Designing a nanobody against an AsnC family transcriptional regulator

A protein surface that mixes leucines and alanines with acidic side chains poses an awkward chemical problem. Covering the hydrocarbon is favorable, but taking water away from a nearby carboxylate is costly unless the binder supplies a new partner for it. The site considered here, on an AsnC family transcriptional regulator from Primorskyibacter, has that mixture spread over a helix, a loop and a strand.

The target sequence, which may be one domain of the protein: MTTCVFVQIRCKPGTTYLVADAIALKEIHSELYSTSGEYDLLMKLYIPEGEDVGKFINSHMLDIDGLERTMTTMTFKAF

The starting nanobody (VHH): QVQLQESGGGLVQPGGSLRLSCAASGSTDIIYLMGWYRQAPGKQRELVAAISSSGRTRYADSVKGRFTISRDNAKNTVYLQMNSLKPEDTAVYYCTAGLRGSSEKYWGQGTQVTVSS

Predicted starting complex, target first:
């Protein structure tokens, strides 16, 4: 069973669309949106079975220029 | 709602070049990402190259330096310039279009590229 998680992403000023493009080209997300508030992007993704959530996200995100921080929210049940 | 039409495949000798084209039609304003995948006999389909609407690109390691992806947003057309072709590049090449807000993709019918002496 794959794990659904949401990642909020804060970007350096002026870099949000560049960060979004870089994420999209990784092709790990199921959905990606720009958002208002403290964070600039919201990503929905499914973590492959047997993968560590933190390691998976970091391994794809560490090389993205413009990324300041992320916050990962785990999910348990969909309705 | 999005249709993809590939062209440009064929038979070429090792070291040769081909240029693939793929035109998108229909609801093209929802396209964010375009690209190329390939599938050789007995293998899984693999990413070759992708390009965003702003022109950022990604390449498979096996094609870096030899293949160039480009995009004409006005024509909703993506191109794959394939240089220094090797027998290992023999495959069906599929054009793809990725939509805003989703990882779902539209796929073309594929065009055969055969690299053989």

Residues are numbered sequentially along each chain, without an antibody numbering scheme. All structures were predicted by computer, and all outcomes were calculated from their interfaces rather than measured. Each trial was made from the best design so far and compared with it.

1. The replacements S54P and R58N in CDR2, with S103T in CDR3, ranked about level with the starting design. Neither version could be placed reliably on the target, so there were no trustworthy contacts to compare. A tie between two such uncertain models said little about these positions, and the starting design was retained.

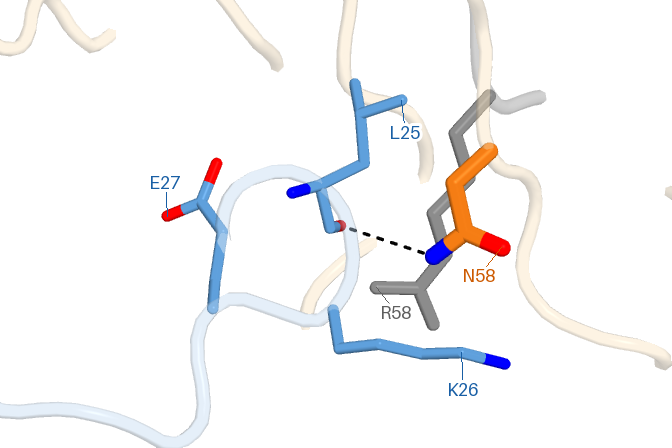
The R58N replacement is shown with the old side chain in gray, the new one in orange, and target residues Leu25, Lys26 and Glu27 in blue. Throughout, dashed lines are the polar contacts of just the one model drawn; the text goes by what most predictions agree on, which may be fewer bonds.

2. S52T, in CDR2, was predicted to stabilize the complex. The nanobody now had a credible position on the target, with its Thr52 resting against Asp21 and Leu25 of the target helix. Threonine keeps serine's hydroxyl and adds a methyl group on a branched carbon, which may have offered the leucine more nonpolar surface and steadied the loop. This variant became the best design so far.

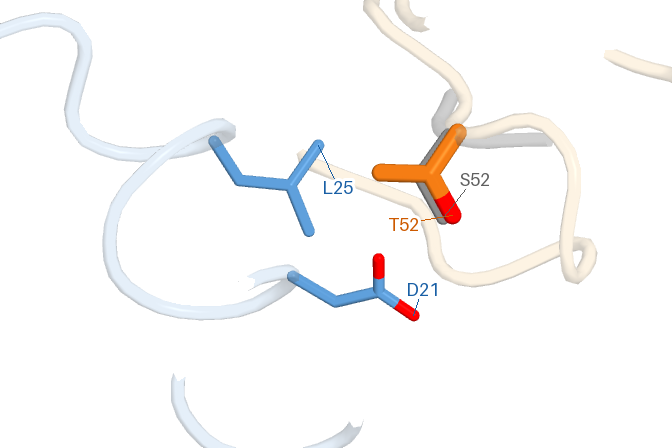
S52T is shown with target residues Asp21 and Leu25.

3. Combining Y32L in CDR1, T57W in CDR2 and S102G in CDR3 had a strongly negative predicted effect. The binder's Tyr32 had hydrogen-bonded to both the side chain and backbone of target Asp21, and had lain against that residue and Ala24. Binder Thr57 had only grazed target Leu25, as Ser102 had grazed target Ser30 and Glu31. The variant gave no dependable arrangement and was dropped. Losing the tyrosine was a likely cause, although a bulky tryptophan or a more flexible CDR3 could have contributed.

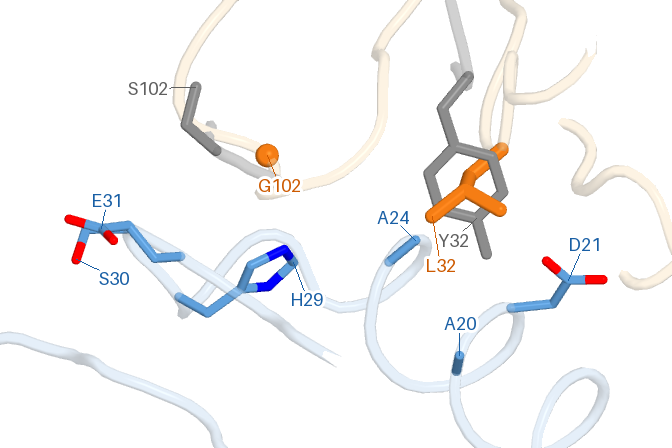
Y32L and S102G are shown with target residues Ala20, Asp21, Ala24, His29, Ser30 and Glu31.

4. With Y32N alone, the design was expected to be a weaker binder. Its placement became uncertain, leaving no identifiable substitute for the tyrosine's contacts with target Asp21 and Ala24. Asparagine can donate hydrogen bonds, but it is much shorter and has no ring, so polarity alone seemed insufficient here. Tyr32 stayed in the binder.

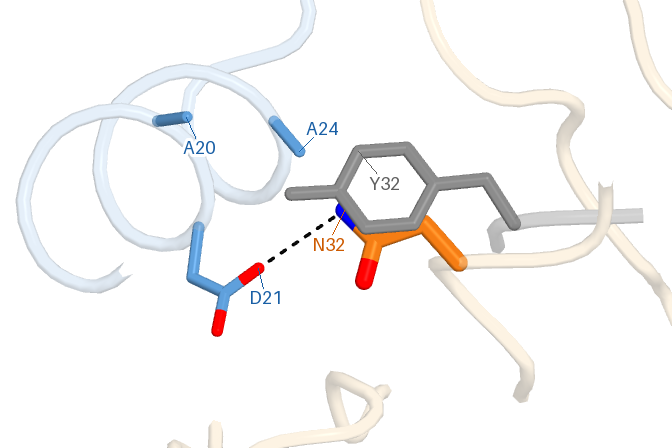
Y32N is shown beside target residues Ala20, Asp21 and Ala24.

5. The CDR2 charge reversal R58E scored below the best design so far. Binder Arg58 had leaned on target Leu25 and hydrogen-bonded to its backbone, whereas the glutamate variant could not be positioned with confidence. Glutamate cannot donate that kind of bond, and it would bring negative charge toward an already acidic site. Either could explain the result, and the arginine was kept.

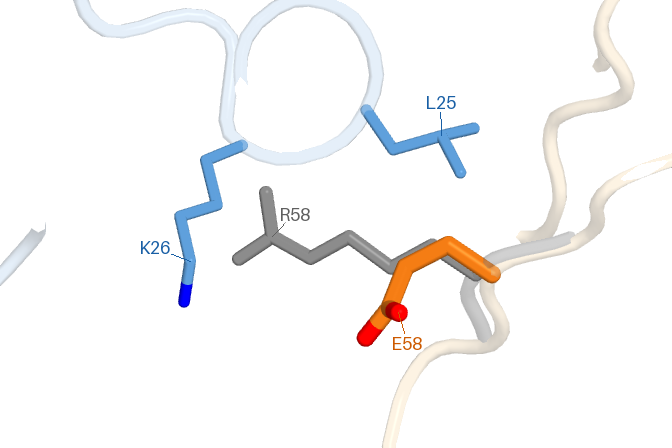
R58E is shown with target residues Leu25 and Lys26.

6. A variant carrying Y32F, R56S and G101S, one replacement in each CDR, ranked lower and was set aside. Phenylalanine kept the ring of binder Tyr32 but lacked the hydroxyl for bonding to target Asp21. Binder Arg56 had formed a salt bridge with that aspartate and had packed against it and target Leu18, while binder Gly101 had lightly brushed the target strand from Ser30 to Tyr33. With three changes and no reliable model of the new complex, the loss could not be assigned to any one of them.

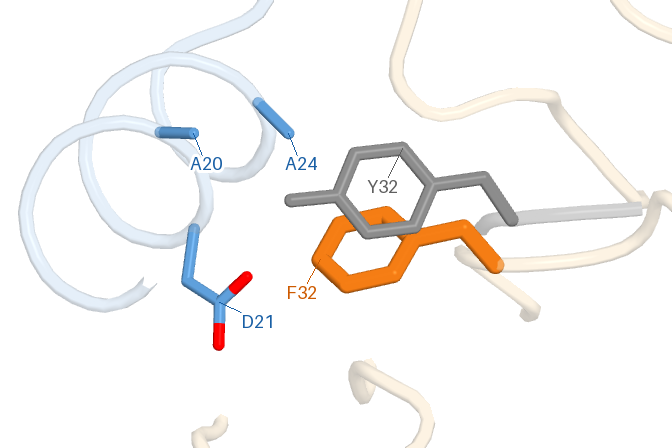
Y32F is shown with target residues Ala20, Asp21 and Ala24.

7. Together, A50F and R58F in CDR2 and G101K in CDR3 were predicted to destabilize the complex severely. Binder Ala50 had been in faint contact with target Leu25 and Glu27, and binder Gly101 with the target strand, so larger residues may have crowded both places. Phenylalanine at 58 also could not reproduce the arginine's hydrogen bond to the backbone of target Leu25. No convincing complex emerged to test these explanations, and none of the replacements was kept.

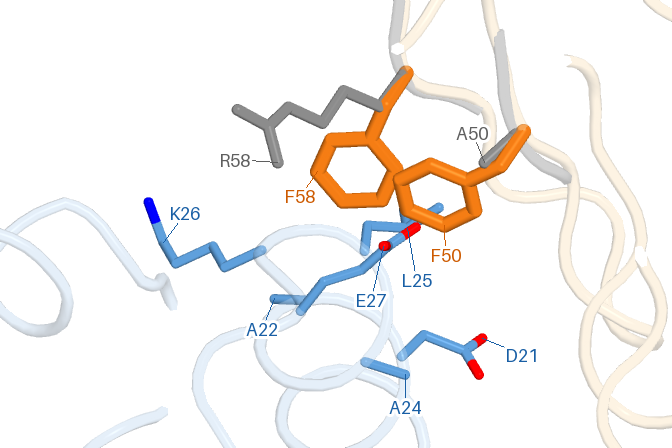
R58F and A50F are shown with the variant laid onto the earlier design's pose, near target residues including Asp21, Leu25 and Glu27.

8. The predicted effect of Y32L by itself was negative. Leucine is hydrophobic but cannot make the tyrosine's hydrogen bonds to target Asp21, and the nanobody again lacked a well-defined position. The drop was smaller than in trial 3, suggesting that T57W, S102G or both had added to the damage there. The best design so far still carried only S52T.

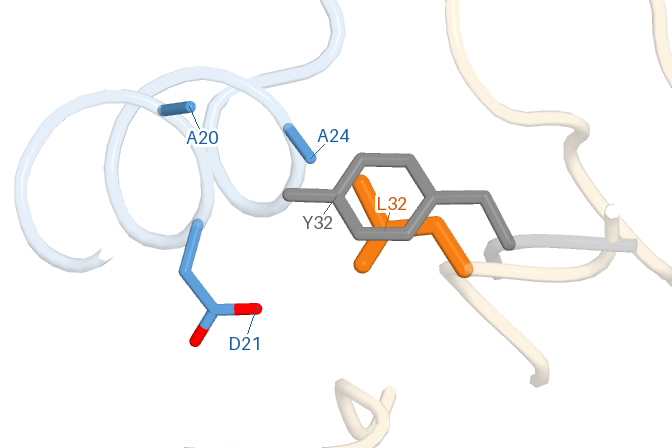
Y32L is shown next to target residues Ala20, Asp21 and Ala24.

9. Y32N, S54P and G101K in combination scored far below the best design so far. Binder Tyr32 and Ser54 had both hydrogen-bonded to target Asp21, so this trial replaced partners of the same carboxylate in two loops. Proline also restricts the backbone, and lysine needs much more room than the glycine that had skimmed the target strand. The variant's own contacts were too uncertain to read, but the steeper fall than with Y32N alone pointed to a further cost from S54P, G101K or both. All three were discarded.

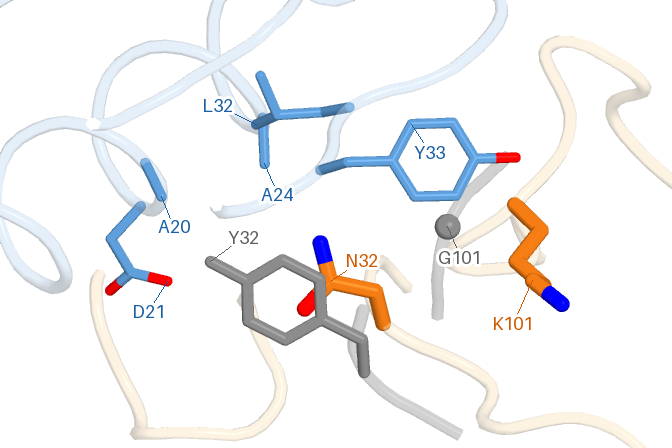
Y32N and G101K are shown with target residues Ala20, Asp21, Ala24, Leu32 and Tyr33.

10. The single CDR3 replacement G101E was expected to give a weaker binder. The glycine had made only glancing contact with target Ser30, Glu31, Leu32 and Tyr33, yet replacing it left the binding arrangement unresolved. Its value may have been its small size or its backbone freedom, and a new carboxylate near target Glu31 could have added repulsion. The glycine was retained.

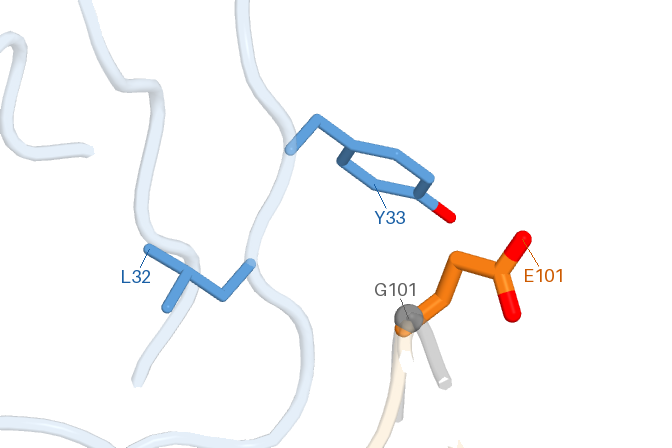
G101E is shown with target residues Leu32 and Tyr33.

11. With R56M in CDR2 and S102R and S103A in CDR3, the design ranked far higher. Binder Met56 gave up the arginine's salt bridge to target Asp21, but kept the packing against Leu18 and Asp21 and extended it to target Ala22 and Leu25. A flexible nonpolar chain plausibly suited this largely hydrophobic helix face. Binder Arg102 lay against target Glu31, which the serine had hardly reached; their charges were complementary, though no salt bridge was modelled. Binder Ala103 lost the serine's hydrogen bond to the backbone of target His29, kept the main-chain bond with target Ser30, and packed against both residues. All three replacements were carried forward, with their individual contributions unknown.

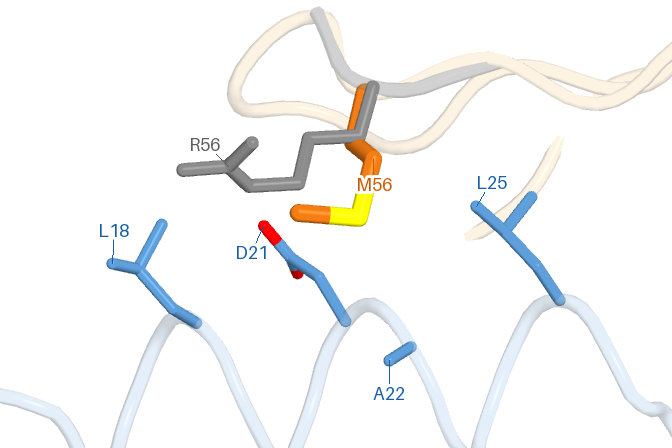
R56M is shown with target residues Leu18, Asp21, Ala22 and Leu25.

12. K105R, in CDR3, had a negative predicted effect. Lysine and arginine each formed a salt bridge with Glu27 in the target loop, so the contacts did not explain the difference. The binder kept Lys105.

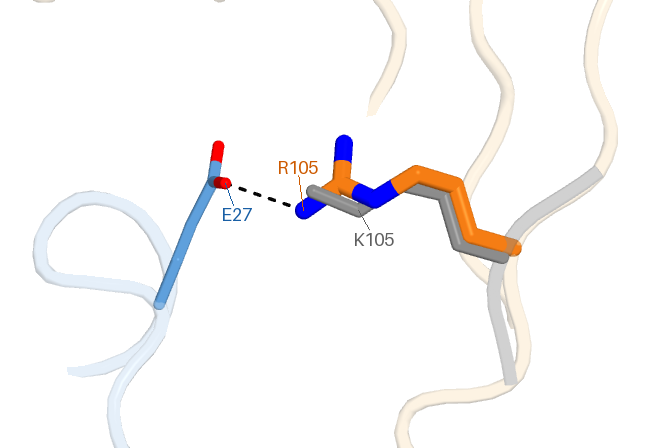
K105R is shown with target residue Glu27.

13. The replacement G98T, near the start of CDR3, scored above the best design so far. The glycine had had no consistent contact with the target, and the threonine only just reached target Glu27. Elsewhere, binder Leu33 gained packing against target Leu25, while binder Tyr32 stopped packing against target Asp21 but kept its hydrogen bonds. The benefit may therefore have been indirect, with a branched residue stiffening the loop base and adjusting how its neighbors met the helix. G98T was carried forward.

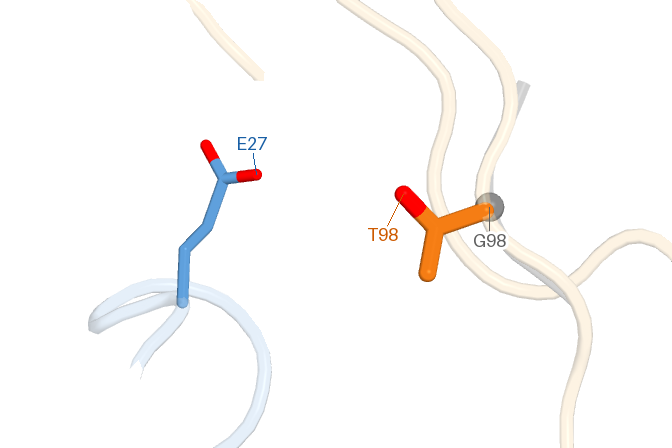
G98T is shown with target residue Glu27.

14. For D29S, in CDR1, the predicted effect was about neutral. Neither aspartate nor serine made lasting contact with the target, so the charge that was removed probably lay too far from the acidic site to matter. The binder retained Asp29.

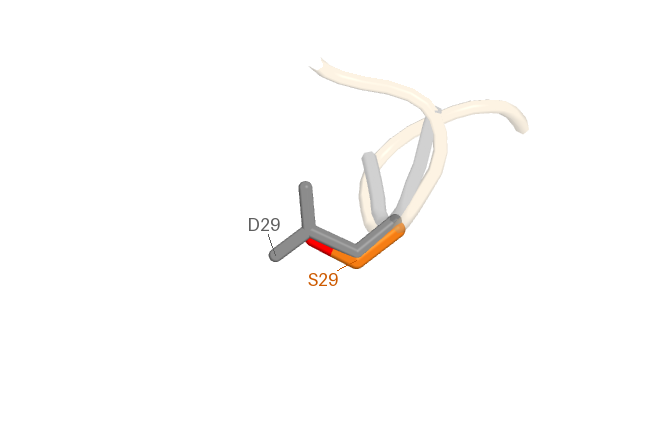
D29S is shown with no target residue close enough to be drawn.

15. Y32I in CDR1, with G101Y and R102W in CDR3, was expected to make a much weaker binder. Binder Tyr32 had been hydrogen-bonding to the target's Asp21 side chain and to the backbone of Ala20 and Asp21, whereas isoleucine merely brushed target Asp21 and Ala24. Binder Gly101 had by now formed a main-chain hydrogen bond with target Leu32. Tyr101 lost it, instead packing against target Ala20, Asp21 and Leu32 and hydrogen-bonding to Asp21 and, through its own backbone, to target His29. Binder Trp102 rested on target Glu31 as the arginine had, but binder Ala103 lost both its packing and its main-chain bond with target Ser30. The new tyrosine's contacts apparently could not make up for losing Tyr32 and the backbone pairing, and the variant was rejected.

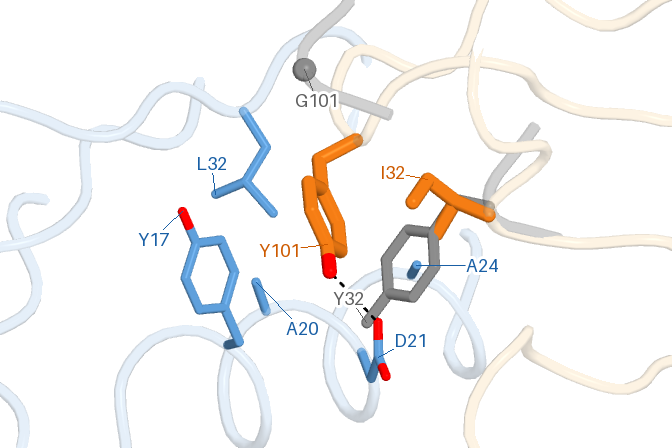
G101Y and Y32I are shown with the old binder laid onto the new pose, beside target residues Tyr17, Ala20, Asp21, Ala24 and Leu32.

16. K105R, tried again with Thr98 now in the binder, ranked about the same as the best design so far. Both side chains once more made the salt bridge to target Glu27, and the contacts did not reveal why the penalty of trial 12 was absent. Arginine had offered no advantage in either setting, and the lysine stayed.

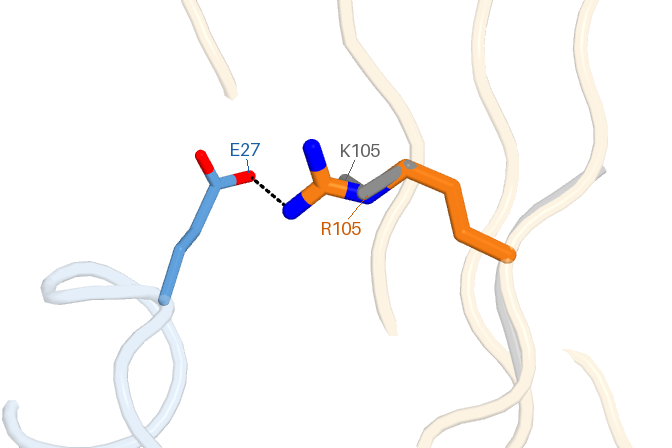
K105R is shown beside target residue Glu27.

The best design overall came from trial 13 and carried S52T, R56M, G98T, S102R and S103A. It ranked far higher than the start, although its interface was predicted with only moderate confidence.

The final sequence: QVQLQESGGGLVQPGGSLRLSCAASGSTDIIYLMGWYRQAPGKQRELVAAITSSGMTRYADSVKGRFTISRDNAKNTVYLQMNSLKPEDTAVYYCTATLRGRAEKYWGQGTQVTVSS

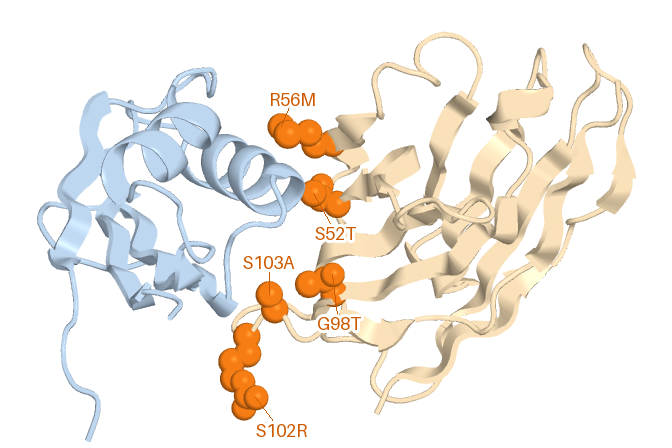
The whole final complex is shown with the target in pale blue, the binder in pale orange, and the side chains that differ from the start as orange spheres.

On the target helix, the predictions favored hydroxyl groups around Asp21, supplied by binder Tyr32, Thr52 and Ser54, and nonpolar cover for Leu25, supplied by binder Leu33, Thr52 and Met56. Binder Arg58 also covered that leucine and bonded to its backbone. In the target loop, Glu27 was met by a positive charge from binder Lys105 and a hydrogen bond from framework Tyr37, with threonine preferred over glycine at nearby binder position 98. Along the target strand, the models favored small residues at binder positions 101 and 103, whose backbones paired with target Leu32 and Ser30, and between them an arginine lying against target Glu31.

The predictions argued against replacing binder Tyr32, since every variant without it fared worse, and against glutamate at binder positions 58 and 101. Bulky residues at 50 and 101 were also suspect, though they were tested only alongside other changes. Overall, the favored binder covered the target's leucines, gave its carboxylates polar partners and left CDR3 room to pair with the strand.